User: My target is a DUF1801 domain-containing protein from Actinomycetes, possibly just one domain of it. Where does my 70-residue minibinder sit on it?

Target: MPYPKRDNPDDYFDRLEPHQRPHLDQLRAISNEYVDRVSEELRWNQPAYIADGTQWMLQAFKNHCSLRFTPAFFESWQQTVANAGYEHGAGFLKIRYDQEVPADLCRQLIDAKLSDAKLSE

Starting binder: LKLKDFKDFEELFDFLEEVEEEHNGNFSISTLRILIEEFEEQIKKDPDNPQLQYIFEELKKYLKKKEKLQ

Structure prediction before any mutation:
Amino acid sequence: MPYPKRDNPDDYFDRLEPHQRPHLDQLRAISNEYVDRVSEELRWNQPAYIADGTQWMLQAFKNHCSLRFTPAFFESWQQTVANAGYEHGAGFLKIRYDQEVPADLCRQLIDAKLSDAKLSE
Amino acid sequence: LKLKDFKDFEELFDFLEEVEEEHNGNFSISTLRILIEEFEEQIKKDPDNPQLQYIFEELKKYLKKKEKLQ
Repeated sequence: MPYPKRDNPDDYFDRLEPHQRPHLDQLRAISNEYVDRVSEELRWNQPAYIADGTQWMLQAFKNHCSLRFTPAFFESWQQTVANAGYEHGAGFLKIRYDQEVPADLCRQLIDAKLSDAKLSE
Repeated sequence: LKLKDFKDFEELFDFLEEVEEEHNGNFSISTLRILIEEFEEQIKKDPDNPQLQYIFEELKKYLKKKEKLQ
């Protein structure tokens, strides 16, 4: 019963489908701007950015990728994401592969998440 | 914690992360059984999703570990 387990984050990105790779590589590059404050690990077989707990995750699907946070954090960002022209779930930004990665919005979200984590008890 | 009908994997994953955070990664046996059942149902809707299959197997491993400690 072989499962597509990834050994580490590099392995995850090395196994991306060609149509996913440009987007996920860009999201990884954005996430790596923060390596002085988070570490890149795998959680549930997906890239996660860890400080005191998981701060955000990257997910690749057939037709879109996601920059994932929590519903509690992301609730105040949902309208901003929608106004920028992107779909979302309760806790995540959805980026179809036929859309550009909204790099500045992604940085704003990550900046806000890391500021929120510093404010928790 | 009760069985829910999630629209897709991403909504189920939100639930998994919410529960994981609230339990600090230390799932109870009853919680694990609910999660396993939810993932099994989602696999029926999306049987070729390797992310679903991976998490389903990991949750079953957690349950077996918890049951041995009982």

Model: It covers several strands and their neighbouring loops. Binder helix 1 crosses the target's Q59, S66, R68 and F92, while helices 1 and 3 gather around the target's loop residue W44. All structures and binding changes here are computed by a model assessing predicted interfaces, not measured.

User: What do E10→K, E20→L and E57→D do in the first round?

Model: In helix 1, E10 hydrogen-bonds to target H64 and S66 and pairs with K94, while E20 engages target R43 and W44. E57, in helix 3, has no steady partner. The variant ranks far lower and cannot be placed reliably. Reversing a charge beside target K94 may contribute.

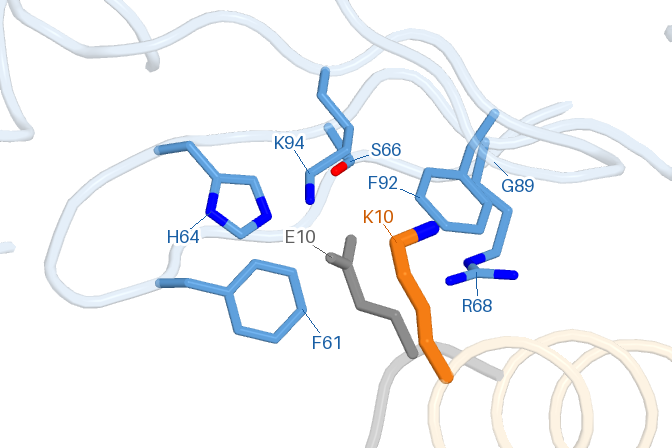
E10→K is overlaid on the earlier pose near target H64, S66 and K94, with the old side chain gray, the new one orange and target residues blue. Each close-up shows one of several predicted models, with close polar atoms joined by dashes; the text follows the consensus of the predictions, so the two can differ.

User: What about F9→A, D14→E and E57→R?

Model: In helix 1, F9 rests against target F61, and D14 forms a salt bridge with target R68 beside P71 and F92. E57 is free. Predicted binding is much weaker, with no dependable pose. Lost aromatic contact or crowding by the longer acid could be responsible.

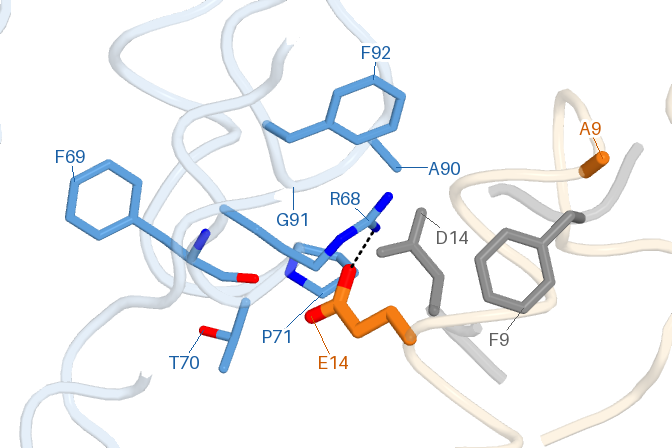
D14→E and F9→A are shown with target R68, P71 and F92.

User: And F13→Q, E18→Q and Y54→F?

Model: Helix 1's F13 lies against target W44, M57, Q59 and R68, while E18 lacks a steady contact. Helix 3's Y54 meets target K5, W44 and N45. This design ranks higher, and all three edits carry forward.

Q13 hydrogen-bonds to target Q46 and Q59, and Q18 reaches target P71 and the A72 backbone. F54 keeps the tyrosine's partners, though E10 loses its salt bridge. Amides can both donate and accept hydrogen bonds, which plausibly suits these polar partners, but no edit is tested alone.

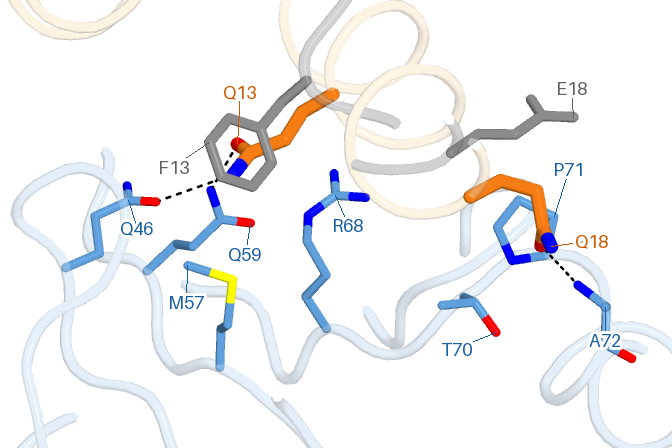
F13→Q and E18→Q appear with target Q46, Q59, P71 and A72.

User: How do E10→D, E17→L and E58→P fare?

Model: E10 bonds to target H64 and S66, E17 in helix 1 only grazes the area around target M57, and E58 in helix 3 leans on target W44. The result ranks far below the best design so far, and its placement is uncertain. Aspartate may be too short, and proline may disrupt the helix.

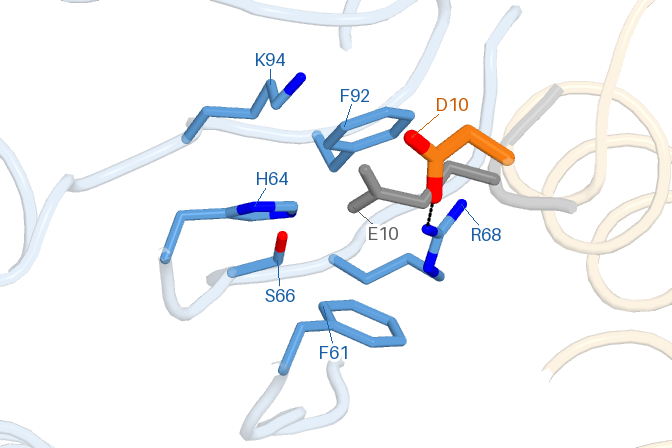
E10→D is shown near target F61, H64 and S66.

User: What if E10→D comes with L16→F and Q53→S?

Model: E10 has those same bonds, L16 in helix 1 touches target W44, and Q53 in helix 3 meets target M1 and P2. Predicted binding is far weaker, without a reliable pose. The shortened acid is again a suspect, though phenylalanine could also crowd W44.

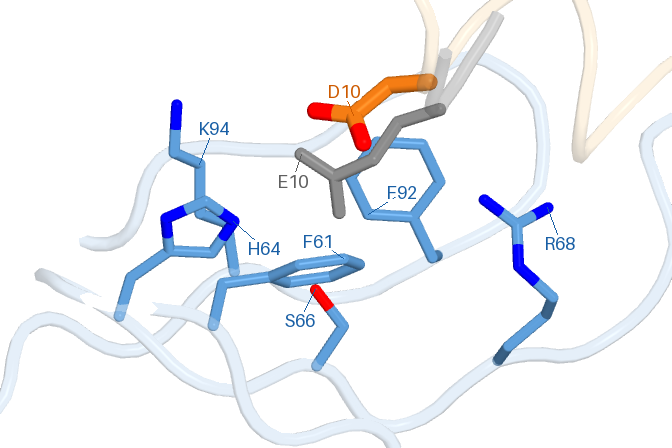
E10→D is overlaid on the earlier pose beside target H64, S66 and F92.

User: What happens with D14→S, E17→M and P50→E?

Model: D14 pairs with target R68 and bonds to the A90 and G91 backbone. E17 only skims the surface, and P50 in helix 3 contacts target P2 and Y3. Predicted binding is stronger, making this the best design so far.

M17 settles against target T54, Q55, W56, M57, R68, F69 and T70. S14 stays against target P71 and F92, E50 retains target Y3, and binder E11 now bonds to the A90 backbone. Flexible, nonpolar methionine probably fills space that charged glutamate uses poorly, perhaps outweighing the lost salt bridge, although its share is not isolated.

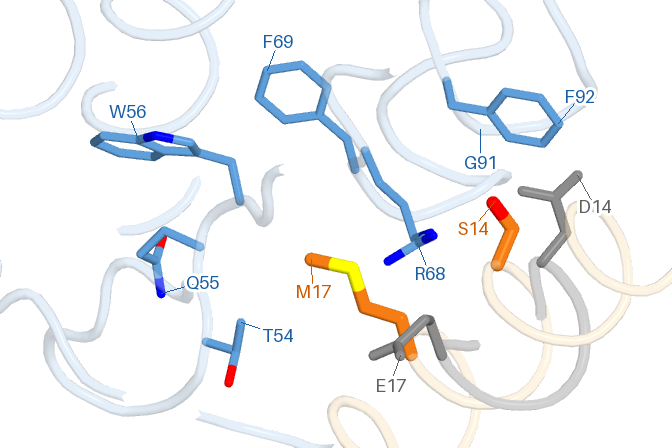
D14→S and E17→M appear with target Q55, W56, R68 and F92.

User: How about F15→W, I43→V and Y62→R?

Model: These sit in helices 1, 2 and 3 respectively, and none has a steady target contact. The variant ranks higher, so its edits are kept.

R62 lies against target W44, W15 brushes target P71, and V43 stays off the interface. Binder F9 regains target F61, a contact lost in the previous round, while E20 loses its salt bridge to target R43. Arginine may form a cation-pi interaction with the tryptophan ring, but changes within the binder could also matter.

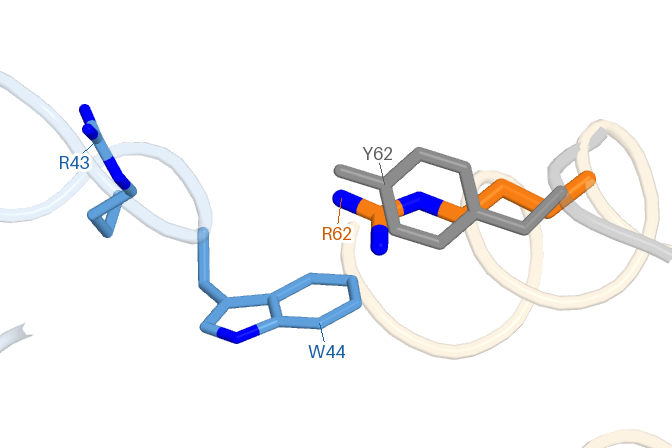
Y62→R is shown with target R43 and W44.

User: What comes of L16→P, Q51→E and E57→L?

Model: L16 touches target W44, Q51 in helix 3 bonds to target Q59 and the A60 backbone, and E57 grazes target P2. This ranks far lower, with no trustworthy placement. Proline likely distorts helix 1, and glutamate cannot donate hydrogen bonds as glutamine does.

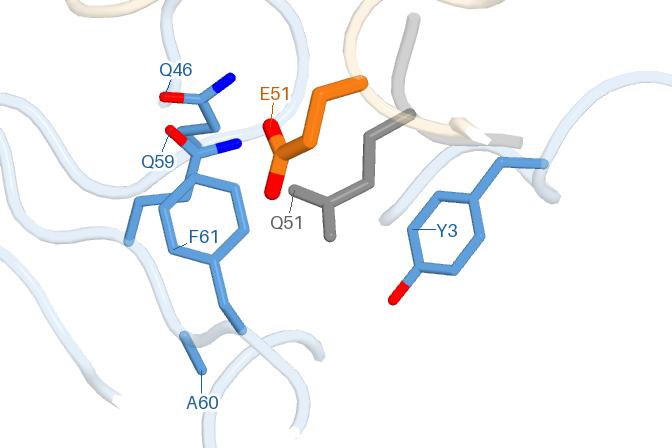
Q51→E is overlaid on the earlier pose near target Y3, Q59 and A60.

User: And M17→T, F54→H and I55→V?

Model: M17 spans the patch around target M57, F54 contacts target Y3, K5, W44 and N45, and neighbouring I55 also meets W44. Predicted binding is much weaker. T17 keeps only target Q55, H54 gains backbone hydrogen bonds but leaves W44, and V55 still touches it. The new polar contacts apparently cannot replace the lost packing.

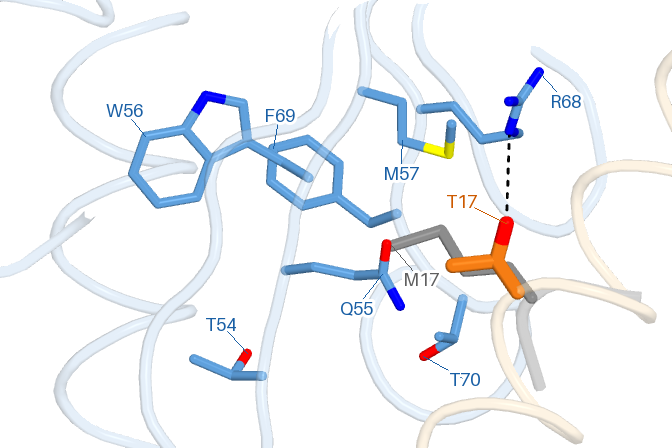
M17→T appears with target Q55, M57 and F69.

User: What do E20→W, F54→I and E57→W give?

Model: E20 hydrogen-bonds to target W44, F54 sits among target Y3, K5, W44 and N45, and E57 skims target P2. The design ranks much lower. W20 touches W44 without the bond, I54 retains only N45, and W57 reaches target M1 and P2. Added bulk seems a poor trade for that bond and the ring at position 54.

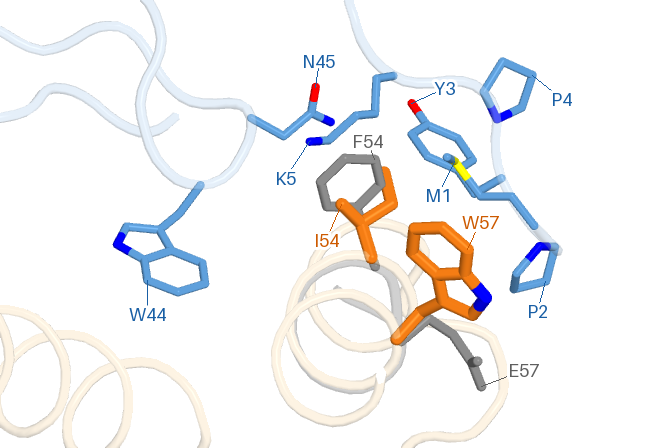
F54→I and E57→W are shown with target M1, P2, W44 and N45.

User: How does a round with F9→E, Q51→Y and E58→L go?

Model: F9 touches target F61, Q51 bonds to target Q59 and A60, and E58 flanks target W44. Binding is predicted to be far weaker. E9 gains hydrogen bonds to target Y3 and Q59, and L58 keeps W44. However, Y51 loses the glutamine's bonds and binder F54 leaves target K5 and W44, suggesting that helix 3 sits less well.

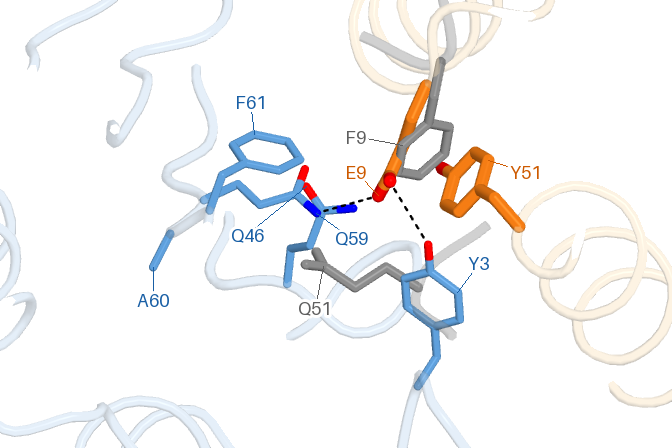
F9→E and Q51→Y appear with target Y3, Q59 and F61.

User: What about E10→H, L16→M and M17→I?

Model: E10 bonds to target H64 and S66, L16 meets target W44, and M17 covers the patch around target M57. The variant ranks far lower. M16 keeps W44, but H10 loses those bonds and I17 makes only glancing contact. Branched isoleucine, like threonine, probably lacks methionine's reach.

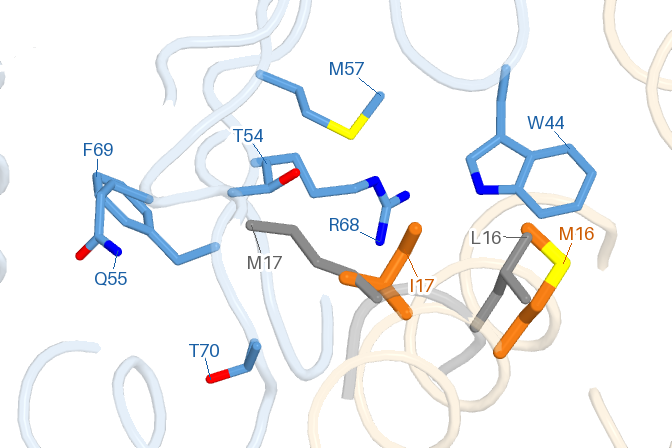
M17→I and L16→M are shown with target W44, M57 and T70.

User: And E11→F, E50→V and I55→F?

Model: E11 contacts target A90 and F92, E50 pairs backbone to backbone with target Y3, and I55 adjoins target W44. Predicted binding is much weaker, and the pose is unresolved. Crowding by the new rings is possible, but there are no contacts to confirm it.

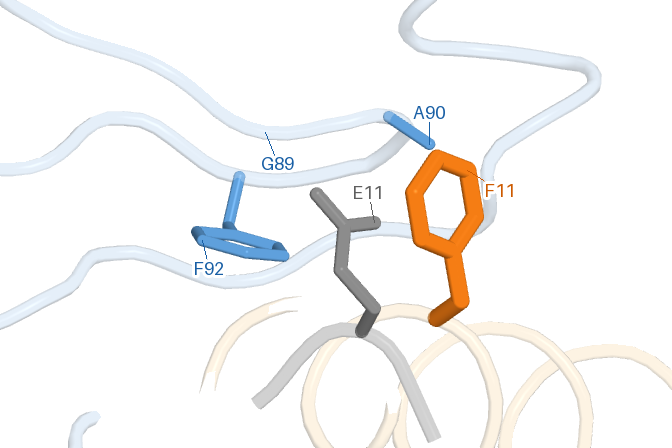
E11→F is overlaid on the earlier pose near target G89, A90 and F92.

User: What follows from Q18→S, Q51→W and I55→M?

Model: Q18 bonds to target T70 and A72, Q51 bonds to target Q59 and A60, and I55 touches target W44. This ranks far below the best design so far. S18 hardly reaches the target, W51 lies against target Y3, Y12, N45 and Q46, and M55 keeps W44. Losing both glutamines' hydrogen bonds is a likely cost.

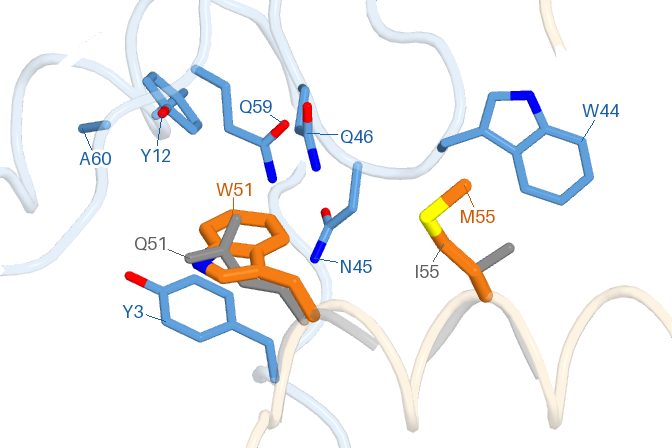
Q51→W and I55→M appear with target Y3, Y12, W44 and Q46.

User: How do F9→T, Q13→D and L16→V compare?

Model: F9 meets target F61, Q13 bonds to target Q46 and Q59, and L16 rests on target W44. The design ranks much lower, with no convincing placement. The shorter side chains may miss their partners, and all three favor helices less.

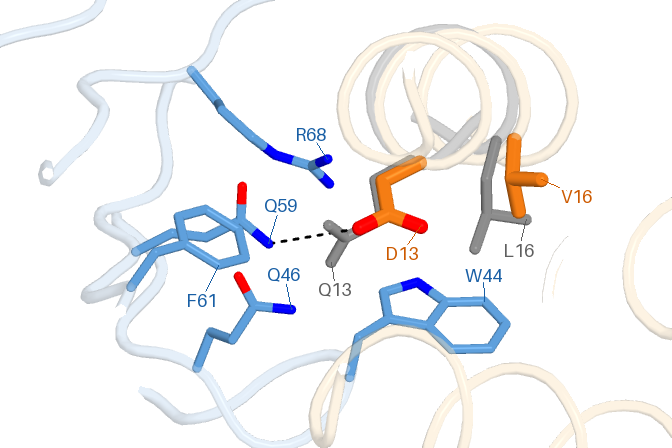
Q13→D and L16→V are shown with target W44, Q46 and Q59.

User: What about E10→Q, Q18→M and E50→L?

Model: E10 bonds to target H64 and S66, Q18 to target T70 and A72, and E50 to target Y3. Predicted binding is far weaker. Q10 preserves its bonds, whereas M18 only brushes target T70 and P71, and L50 touches Y3 without the backbone bond. The cost may lie at positions 18 and 50, though E10's charge could matter too.

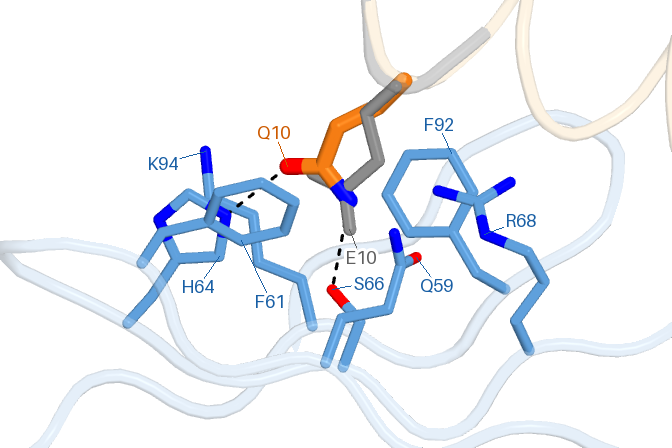
E10→Q appears with target H64, S66 and R68.

User: Which design is best overall, and what does this target want?

Model: The design from round seven ranks highest, far above the start, and its interface is confidently predicted. It carries F13→Q, D14→S, F15→W, E17→M, E18→Q, I43→V, P50→E, Y54→F and Y62→R.

Final binder: LKLKDFKDFEELQSWLMQVEEEHNGNFSISTLRILIEEFEEQVKKDPDNEQLQFIFEELKKRLKKKEKLQ

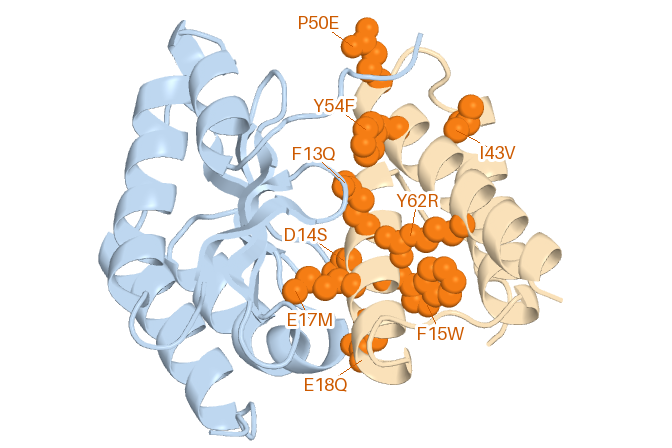
The final complex shows the target in pale blue and the binder in pale orange, with side chains that differ from the start as orange spheres.

Because the edits come in groups, each position's preference is an inference. On binder helix 1, the predictions favor long, unbranched methionine at 17, glutamines at 13 and 18 for hydrogen bonding, small serine at 14, and glutamate at 10 reaching target H64 and S66. Aromatic F9 covers target F61.

On helix 3, they favor glutamine at 51 for target Q59 and A60, and phenylalanine at 54. That ring joins binder L16, E20, F27, I55, E58, L59 and R62 in surrounding target W44 with nonpolar surface and long charged side chains.

The predictions disfavor designs with proline inside these helices, short or branched residues at 17, replacements for E10, or bulky groups that displace hydrogen bonds.